The target is lactoylglutathione lyase from Bacteroides, possibly a single domain of it.

Target sequence: MLENARFHHIGFAVNDIEKVKPEYVAGGYVVSETVIEPIQKVYVAYACREGFPTVELLQPLDETSPIVKILAKNGPTPYHICYAVDDIDEAMQELRARKFMPLAKPIPGHGLDDALMVFMFKKNVGLVQLAQIKE

Starting nanobody, numbered sequentially along the chain: QVQLVESGGGLVQAGGSLRLSCAASGYIFRILLVGWYRQAPGKERELVAGITSKGGSTYYADSVKGRFTISRDNAKNTVYLQMNSLKPEDTAVYYCAAVDKRNLRIFYWGQGTQVTVSS

The predicted pose of the binder on its target:
């Protein structure tokens, strides 16, 4: 279990962010501009509504995107939860002790003001994302 | 922190117009999104319009499309809601809200401004 972790968002893979945004607006969400995350090979946008889970909408940048297989198998679907942590290195160490493995080194998330982000994976548990958000 | 102050509300006859302003101050660099919301007596607060911090995208509730326009003046750190063709159903307290850039669950709210549309 992560010390001081806070919920940040649910990652939701979609085929076309721009076609999805109107549904969130109709649901009372304010929606961000779509931003390119070149290292993660996705477009991202955030849908926000107070009192509701923040949704990160992700669209493949191209056919090399890691979410292409997820979309092919499931269609549009949630696929990860992101937790905000004060210190990403400490959080990674805590998860490694629980047999999670990082999929890569932390990288800046342009859609979150270059906050450092990393995916952690454990077989039979799935993906957890960490974002370094100091409060 | 971020402080938001609404102004421009008042009493207007149906068919009339009002322009609301939302002036932001404090740590304005933390703002990602700005939205206008309204709450009529006995109803839940609802989104009316939204605009991104850079002004590249605007969004409207179906009930106000074609009548309301959201815009921003970045030099003044102010977001506007131009309300035309007002109806009695638009009567509500109007609030502006800003979403924090990094912690997307944090909303900063103004105190609200009353809009009353008489028939």
């Amino acid at each position: 279990m992560l010390e001081n972790a806070r919920f940040h968002h649910i990652g939701f893979a979609v085929n076309d962010i721009e076609k999805v945004k109107p549904e969130y607006v109709a649901g009372g969400y304010v929606v961000s501009e779509t931003v390119i995350e070149p290292i993660q090979k996705v477009y991202v946008a955030y849908a926000c509504r107070e009192g509701f889970p923040t949704v990160e909408l992700l669209q493949p940048l191209d056919e090399t995107s890691p979410i292409v297989k997820i979309l092919a198998k499931n269609g549009p679907t949630p696929y990860h939860i992101c937790y905000a942590v004060d210190d990403i290195d400490e959080a990674m160490q805590e998860l490694r002790a629980r047999k999670f493995m990082p999929l890569a080194k932390p990288i800046p998330g342009h859609g979150l003001d270059d906050a450092l982000m990393v995916f952690m994976f454990k077989k039979n548990v799935g993906l957890v994302q960490l974002a370094q958000i100091k409060e | 922190q971020v402080q938001l102050v609404e102004s421009g509300g008042g009493l207007v006859q149906a068919g009339g117009s009002l322009r609301l302003s939302c002036a932001a101050s404090g740590y304005i660099f933390r703002i990602l999104l700005v939205g206008w919301y309204r709450q009529a007596p006995g109803k839940e607060r609802e989104l009316v319009a939204g605009i991104t911090s850079k002004g590249g995208s605007t969004y409207y509730a179906d009930s106000v499309k074609g009548r309301f326009t959201i815009s921003r003046d970045n030099a003044k750190n102010t977001v506007y809601l131009q309300m035309n063709s007002l109806k009695p159903e638009d009567t509500a307290v109007y609030y502006c809200a800003a979403v924090d850039k990094r912690n997307l669950r944090i909303f900063y709210w103004g105190q609200g401004t009353q809009v009353t549309v008489s028939s």

Every structure and binding effect described here is a computational prediction, not a measurement.

## Trial 1: Position 99

The binder's Val99, in CDR3, rests against target Cys48. Is Val99→Phe positive, negative or neutral for predicted affinity?

Result: Strongly negative. The variant finds no convincing way to sit on the target, perhaps because a phenyl ring needs more room than valine leaves. The starting nanobody remains the working design.

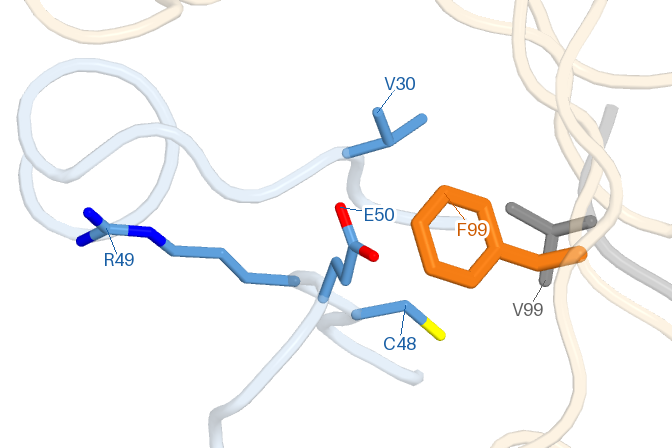
Val99→Phe near target Val30, Cys48, Arg49 and Glu50, with the old side chain gray, the new one orange and target residues blue. The close-ups each come from a single predicted structure, whose polar contacts are dashed; the text follows the consensus of the predictions, so the two can differ.

## Trial 2: Position 57

Ser57, in the binder's CDR2, only grazes target Glu33. Does Ser57→Asp weaken or strengthen the predicted association?

Result: It strengthens it, and Asp57 joins the working design. The new carboxylate forms a salt bridge with target Lys21, a plausible source of the gain. The binder's Leu32, Lys54 and Arg102 also pick up packing against target Ser32, Glu33 and Asp113, respectively.

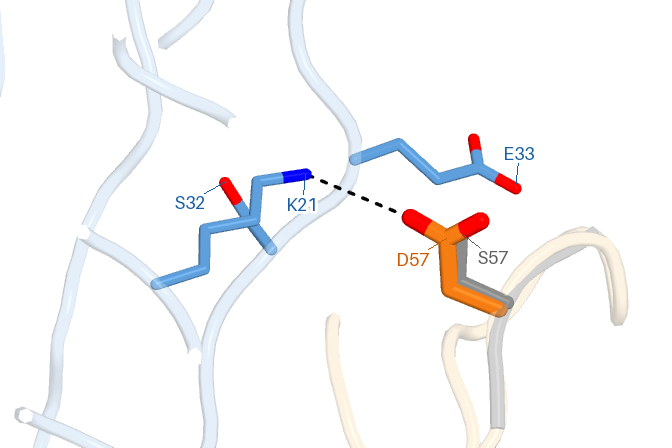
Ser57→Asp with target Lys21, Ser32 and Glu33.

## Trial 3: Position 35

The binder's Gly35, in CDR1, makes glancing contact with target Val30. Does Gly35→Arg strengthen binding in the model?

Result: No, predicted binding is far weaker, and the replacement is dropped. No reliable complex emerges. Glycine has no side chain, and a long, charged one probably cannot fit beside this hydrophobic target residue.

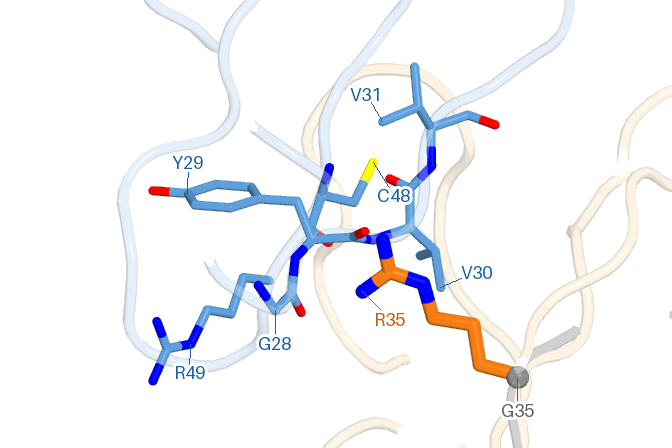
Gly35→Arg, overlaid on the earlier pose, near target Gly28, Tyr29, Val30 and Val31.

## Trial 4: Positions 33 and 102

The binder's Leu33, in CDR1, lies against target Val30, Val31 and Ser32. Its Arg102, in CDR3, hydrogen-bonds through its backbone to target His8, packs against Asp113, Ala115 and Ile133, and holds Asp113 by a salt bridge and a hydrogen bond. How does Leu33→Tyr + Arg102→Gly rate for predicted affinity?

Result: Strongly negative, so neither is kept. The model cannot place this variant with confidence. Added bulk at 33 and the missing side chain at 102 could both matter, and this trial cannot separate them.

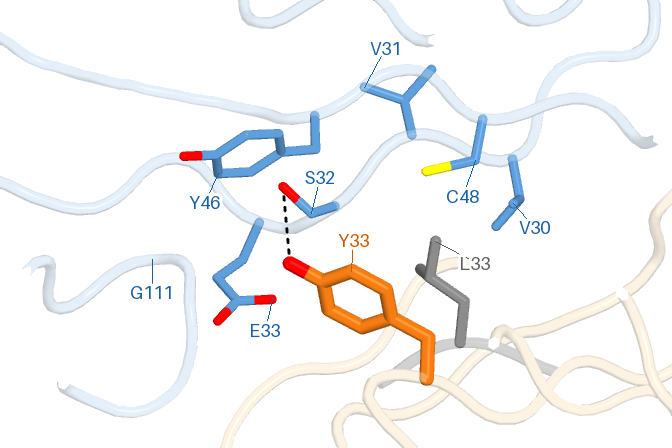
Leu33→Tyr near target Val30, Val31, Ser32 and Glu33.

## Trial 5: Position 106

Ile106, in the binder's CDR3, just brushes target Glu135. Is Ile106→Val expected to weaken or strengthen the association?

Result: It weakens it greatly in the prediction, leaving no dependable binding arrangement. Isoleucine stays. The contacts do not explain so large an effect from removing one methyl group.

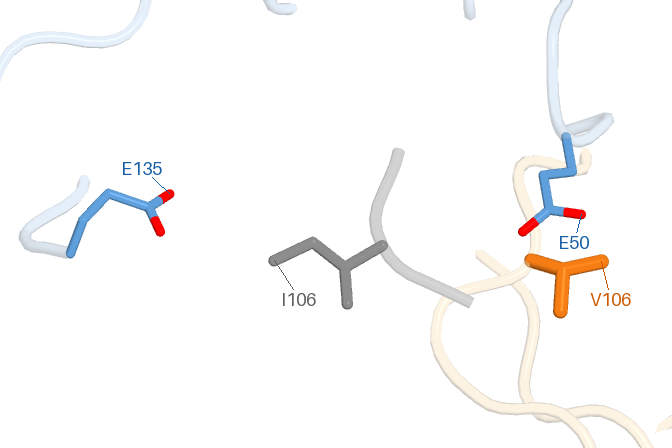
Ile106→Val, overlaid on the earlier pose, with target Glu50 and Glu135.

## Trial 6: Position 33

The binder's Leu33 covers target Val30, Val31 and Ser32. Does Leu33→Tyr on its own strengthen predicted binding?

Result: No, it gets weaker, and leucine is retained. Of the old partners, Tyr33 keeps only Val30. The binder's Leu47 loses target Val30 and its Lys54 loses target Glu33, although its Leu104 gains a backbone hydrogen bond to target Thr54. The rigid ring seems to fit this stretch less well than leucine. The milder setback suggests that Arg102→Gly added to the damage in trial 4.

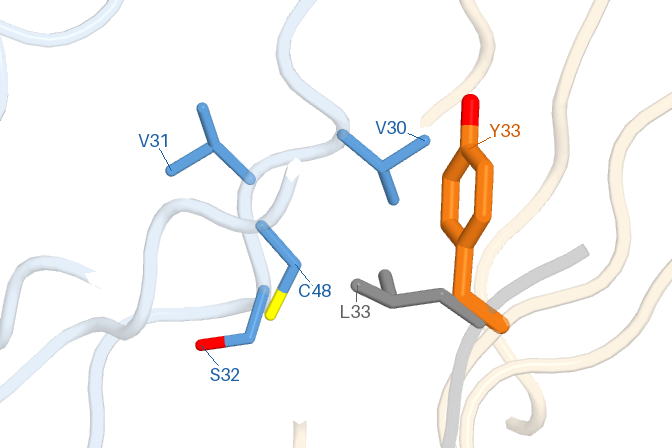
Leu33→Tyr with target Val30, Val31, Ser32 and Cys48.

## Trial 7: Positions 55 and 102

The binder's Gly55, in CDR2, lightly touches target Glu33. Its Arg102 pairs with target Asp113 and also contacts His8, Ala115 and Ile133. Is Gly55→Ala + Arg102→Phe positive, negative or neutral for computed affinity?

Result: Positive, and both enter the working design. Ala55 has no consistent partner. Phe102 gives up the salt bridge but keeps the backbone hydrogen bond to target His8 and lies against Leu112, Asp113, Ala115 and Ile133. That largely hydrophobic patch may suit a ring, though neither replacement is tested alone.

Elsewhere, the binder's framework Tyr37 gains target Val30 and a hydrogen bond to the Gly28 backbone, while its Leu47 trades target Val30 for Val25. The binder's Leu32 contact and Asp57 salt bridge disappear.

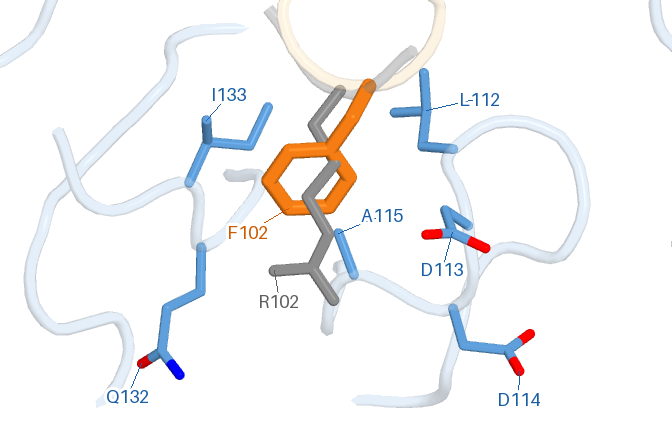
Arg102→Phe with target Leu112, Asp113, Ala115 and Ile133.

## Trial 8: Positions 33 and 107

The binder's Leu33 now rests on target Ser32, and its Phe107, in CDR3, spans target Val30, Cys48, Arg49 and Glu50. Does Leu33→Trp + Phe107→Lys weaken or strengthen the modelled association?

Result: It weakens it severely, and both are discarded. No credible complex is predicted. Tryptophan is bulkier than the tyrosine already tried at 33, and lysine removes a broad packing surface, so either could be responsible.

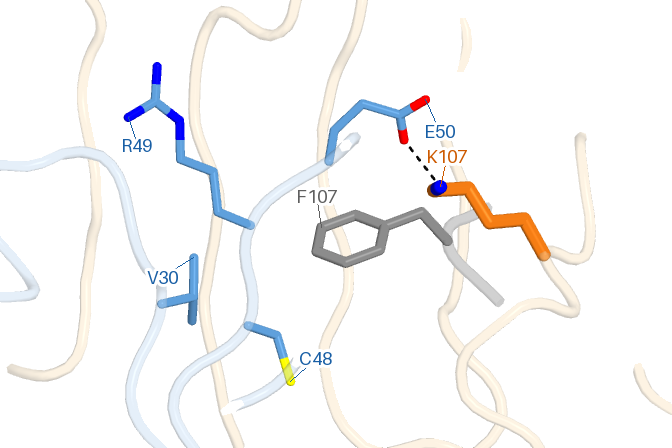
Phe107→Lys near target Val30, Cys48, Arg49 and Glu50.

## Trial 9: Positions 59 and 101

The binder's Tyr59, in CDR2, packs against target Val25, Val30 and Val31 and hydrogen-bonds to the Val31 backbone. Its Lys101, in CDR3, forms a salt bridge with target Glu33. Does Tyr59→Phe + Lys101→Tyr strengthen predicted binding?

Result: No, it gets weaker, and the working design is unchanged. Phe59 loses the hydrogen bond and Val30. Tyr101 exchanges the salt bridge for packing on target Ser32, Tyr46 and Cys48, while the binder's Leu104 loses those last two and its Tyr37 loses target Val30. The new ring may displace Leu104, but the lost polar bonds could matter as much.

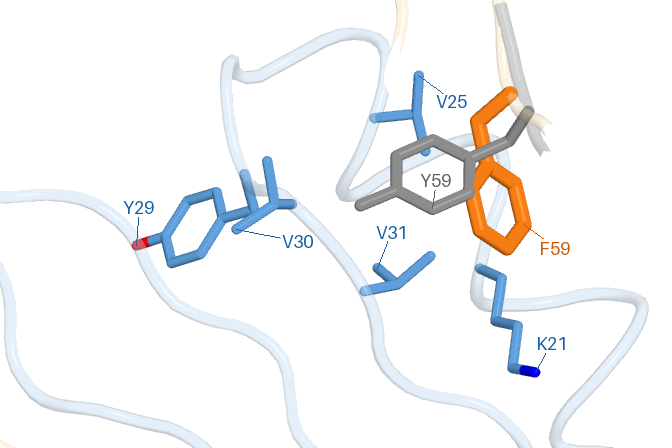
Tyr59→Phe with target Val25, Tyr29, Val30 and Val31.

## Trial 10: Position 107

The binder's Phe107 sits over target Val30, Cys48, Arg49 and Glu50. How does Phe107→Lys alone rate for predicted affinity?

Result: Strongly negative, so phenylalanine stays. This replacement is enough to leave the binder without a well-defined placement. Lysine might in principle pair with target Glu50, but it would also approach Arg49, and its thin chain probably cannot match the ring's packing.

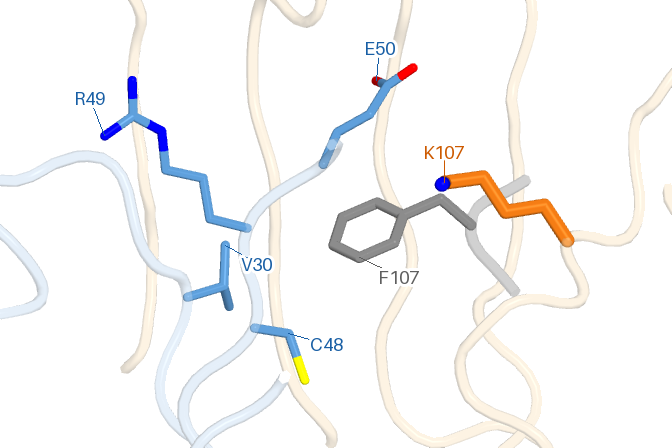
Phe107→Lys with target Val30, Cys48, Arg49 and Glu50.

## Trial 11: Positions 104 and 105

In the binder's CDR3, Leu104 nestles among target His8, Tyr46, Cys48, Thr54 and Leu112, with a backbone hydrogen bond to Thr54. Its neighbor Arg105 pairs with target Glu135 but lies near the like-charged Arg6. Does Leu104→Phe + Arg105→Leu weaken or strengthen the predicted association?

Result: It strengthens it, and both are carried forward. Phe104 keeps the same packing partners without the hydrogen bond, and Leu105 settles on target Phe7. The binder's Arg30 takes over the salt bridge to target Glu135, its Ser53 gains a backbone hydrogen bond to target Glu33, and its Leu47 regains target Val30. Phe102 loses target Asp113. A fuller pocket and relief from charge repulsion are both plausible reasons, and cannot be told apart here.

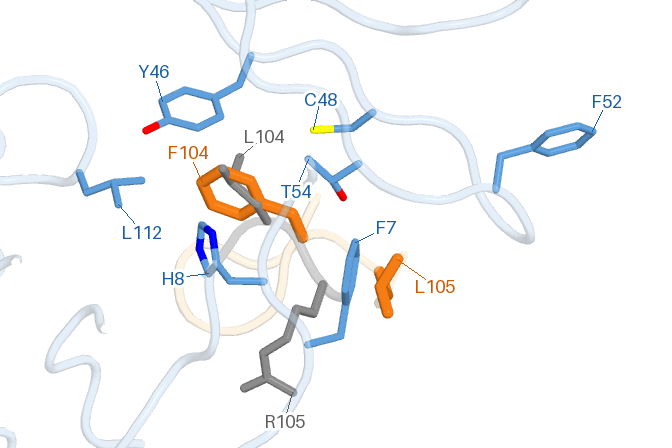
Leu104→Phe + Arg105→Leu with target Phe7, His8, Tyr46, Cys48, Thr54 and Leu112.

## Trial 12: Positions 35 and 107

The binder's Gly35 skims target Val30, which its Phe107 covers along with Cys48, Arg49 and Glu50. Is Gly35→Asn + Phe107→Leu expected to strengthen binding?

Result: No, predicted binding is much weaker, and neither is adopted. The model settles on no trustworthy arrangement. Asparagine may crowd position 35, or leucine may cover too little at 107.

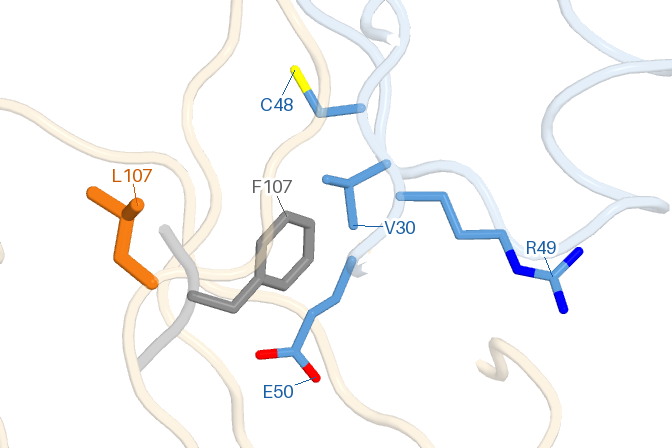
Phe107→Leu, overlaid on the earlier pose, near target Val30, Cys48, Arg49 and Glu50.

## Trial 13: Positions 54 and 59

The binder's Lys54, in CDR2, has a salt bridge to target Asp113 and a backbone hydrogen bond to Glu33. Its Tyr59 contacts target Val25, Val30 and Val31. Is Lys54→Phe + Tyr59→His positive, negative or neutral for predicted affinity?

Result: Negative, and both are set aside. His59 preserves tyrosine's contacts, including the hydrogen bond to the Val31 backbone, whereas Phe54 merely grazes Glu33. The binder's Arg30 and Tyr37 also lose their partners. Removing a positive charge from acidic surroundings looks the likelier cause, though it is not isolated.

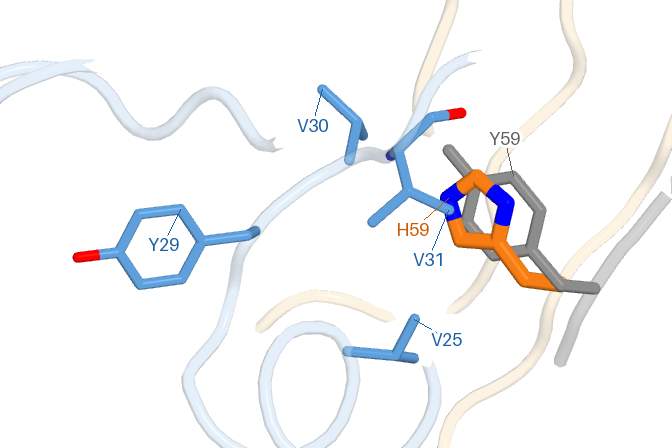
Tyr59→His with target Val25, Tyr29, Val30 and Val31.

## Trial 14: Position 102

The binder's Phe102 now lies on target Ile133 and Glu135, with a backbone hydrogen bond to Arg6. Does Phe102→Gly weaken or strengthen the computed association?

Result: It weakens it, so Phe102 remains. Gly102 only brushes target His8 and Ile133. The binder's Arg30 loses its salt bridge and its Leu47 loses target Val30. A large side chain here probably supplies packing and steadies the loop.

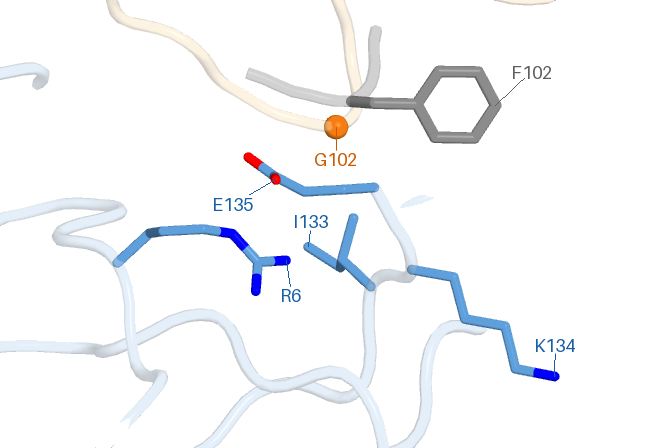
Phe102→Gly with target Arg6, Ile133, Lys134 and Glu135.

## Trial 15: Positions 52 and 107

The binder's Thr52, in CDR2, packs against target Ser32 and Glu33 and hydrogen-bonds to the latter. Its Phe107 still covers target Val30 and Cys48 through Glu50. Does Thr52→Ile + Phe107→Tyr strengthen binding in the model?

Result: No, predicted binding falls sharply, and the pair is rejected. The complex becomes too uncertain to read. Isoleucine lacks threonine's hydrogen-bonding hydroxyl, while tyrosine adds one where there may be no room. Either could account for the loss.

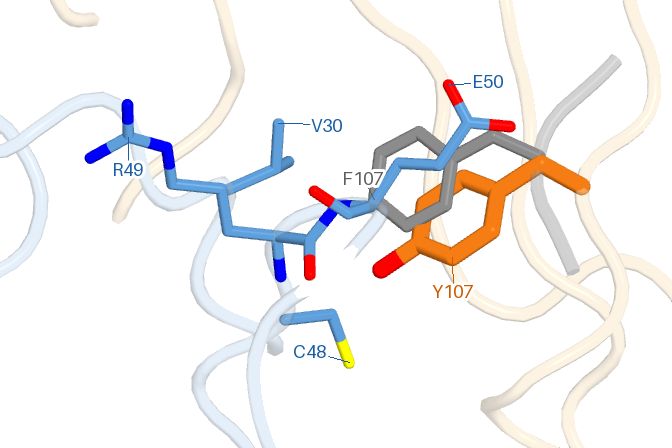
Phe107→Tyr near target Val30, Cys48, Arg49 and Glu50.

## Trial 16: Positions 103 and 104

In the binder's CDR3, Asn103 has a faint contact with target Arg6, and Phe104 sits among target His8, Tyr46, Cys48, Thr54 and Leu112. How does Asn103→Tyr + Phe104→Val rate for predicted affinity?

Result: Strongly negative, and neither is kept. No convincing bound structure appears. Valine is probably too short for a pocket that accepts leucine and phenylalanine, although Tyr103 may contribute too.

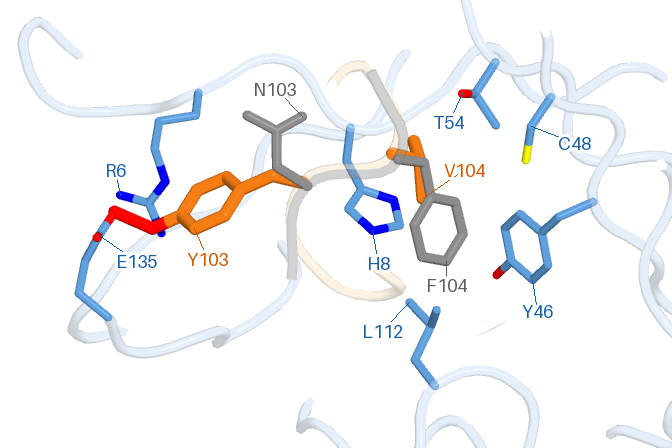
Asn103→Tyr + Phe104→Val with target Arg6, His8, Tyr46, Cys48, Thr54 and Leu112.

## What this target wants

The best design comes from trial 11 and is predicted to bind far better than the start. It carries Gly55→Ala + Ser57→Asp + Arg102→Phe + Leu104→Phe + Arg105→Leu.

Final sequence: QVQLVESGGGLVQAGGSLRLSCAASGYIFRILLVGWYRQAPGKERELVAGITSKAGDTYYADSVKGRFTISRDNAKNTVYLQMNSLKPEDTAVYYCAAVDKFNFLIFYWGQGTQVTVSS

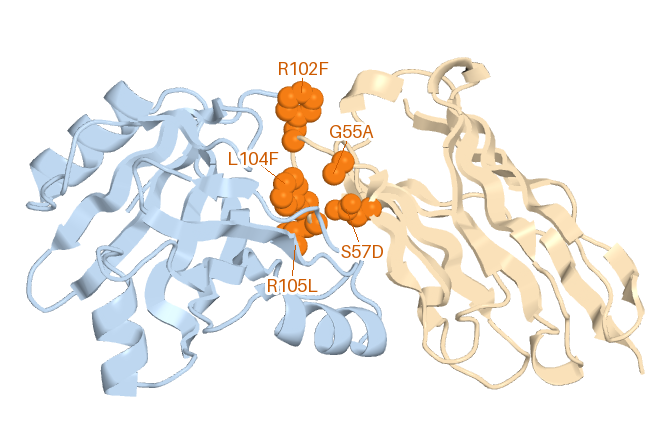
The final complex, with the target pale blue, the binder pale orange and the side chains that differ from the start as orange spheres.

The predictions favor large hydrophobic side chains in the binder's CDR3. Phe104 fills the pocket lined by target His8, Tyr46, Cys48, Thr54 and Leu112, and Phe107 covers target Val30 and Cys48 through Glu50. Phe102 rests on target Ile133, and Leu105 on target Phe7.

Along target residues 25 to 33, they favor close packing from the binder's Leu33 and Leu47, with hydrogen bonds from its Tyr37, Thr52, Ser53 and Tyr59. Acidic target residues find polar partners: Asp113 meets the binder's Lys54 and Lys101, Glu135 its Arg30, and Glu50 its Trp109. The binder's Asp57 helps when introduced, although its salt bridge does not persist.

Single replacements in the binder argue against aromatic bulk at 33 or 99, arginine at 35, glycine at 102, valine at 106 and lysine at 107. Paired replacements suggest, less firmly, keeping position 104 large and preserving the polar side chains at 52, 54 and 101.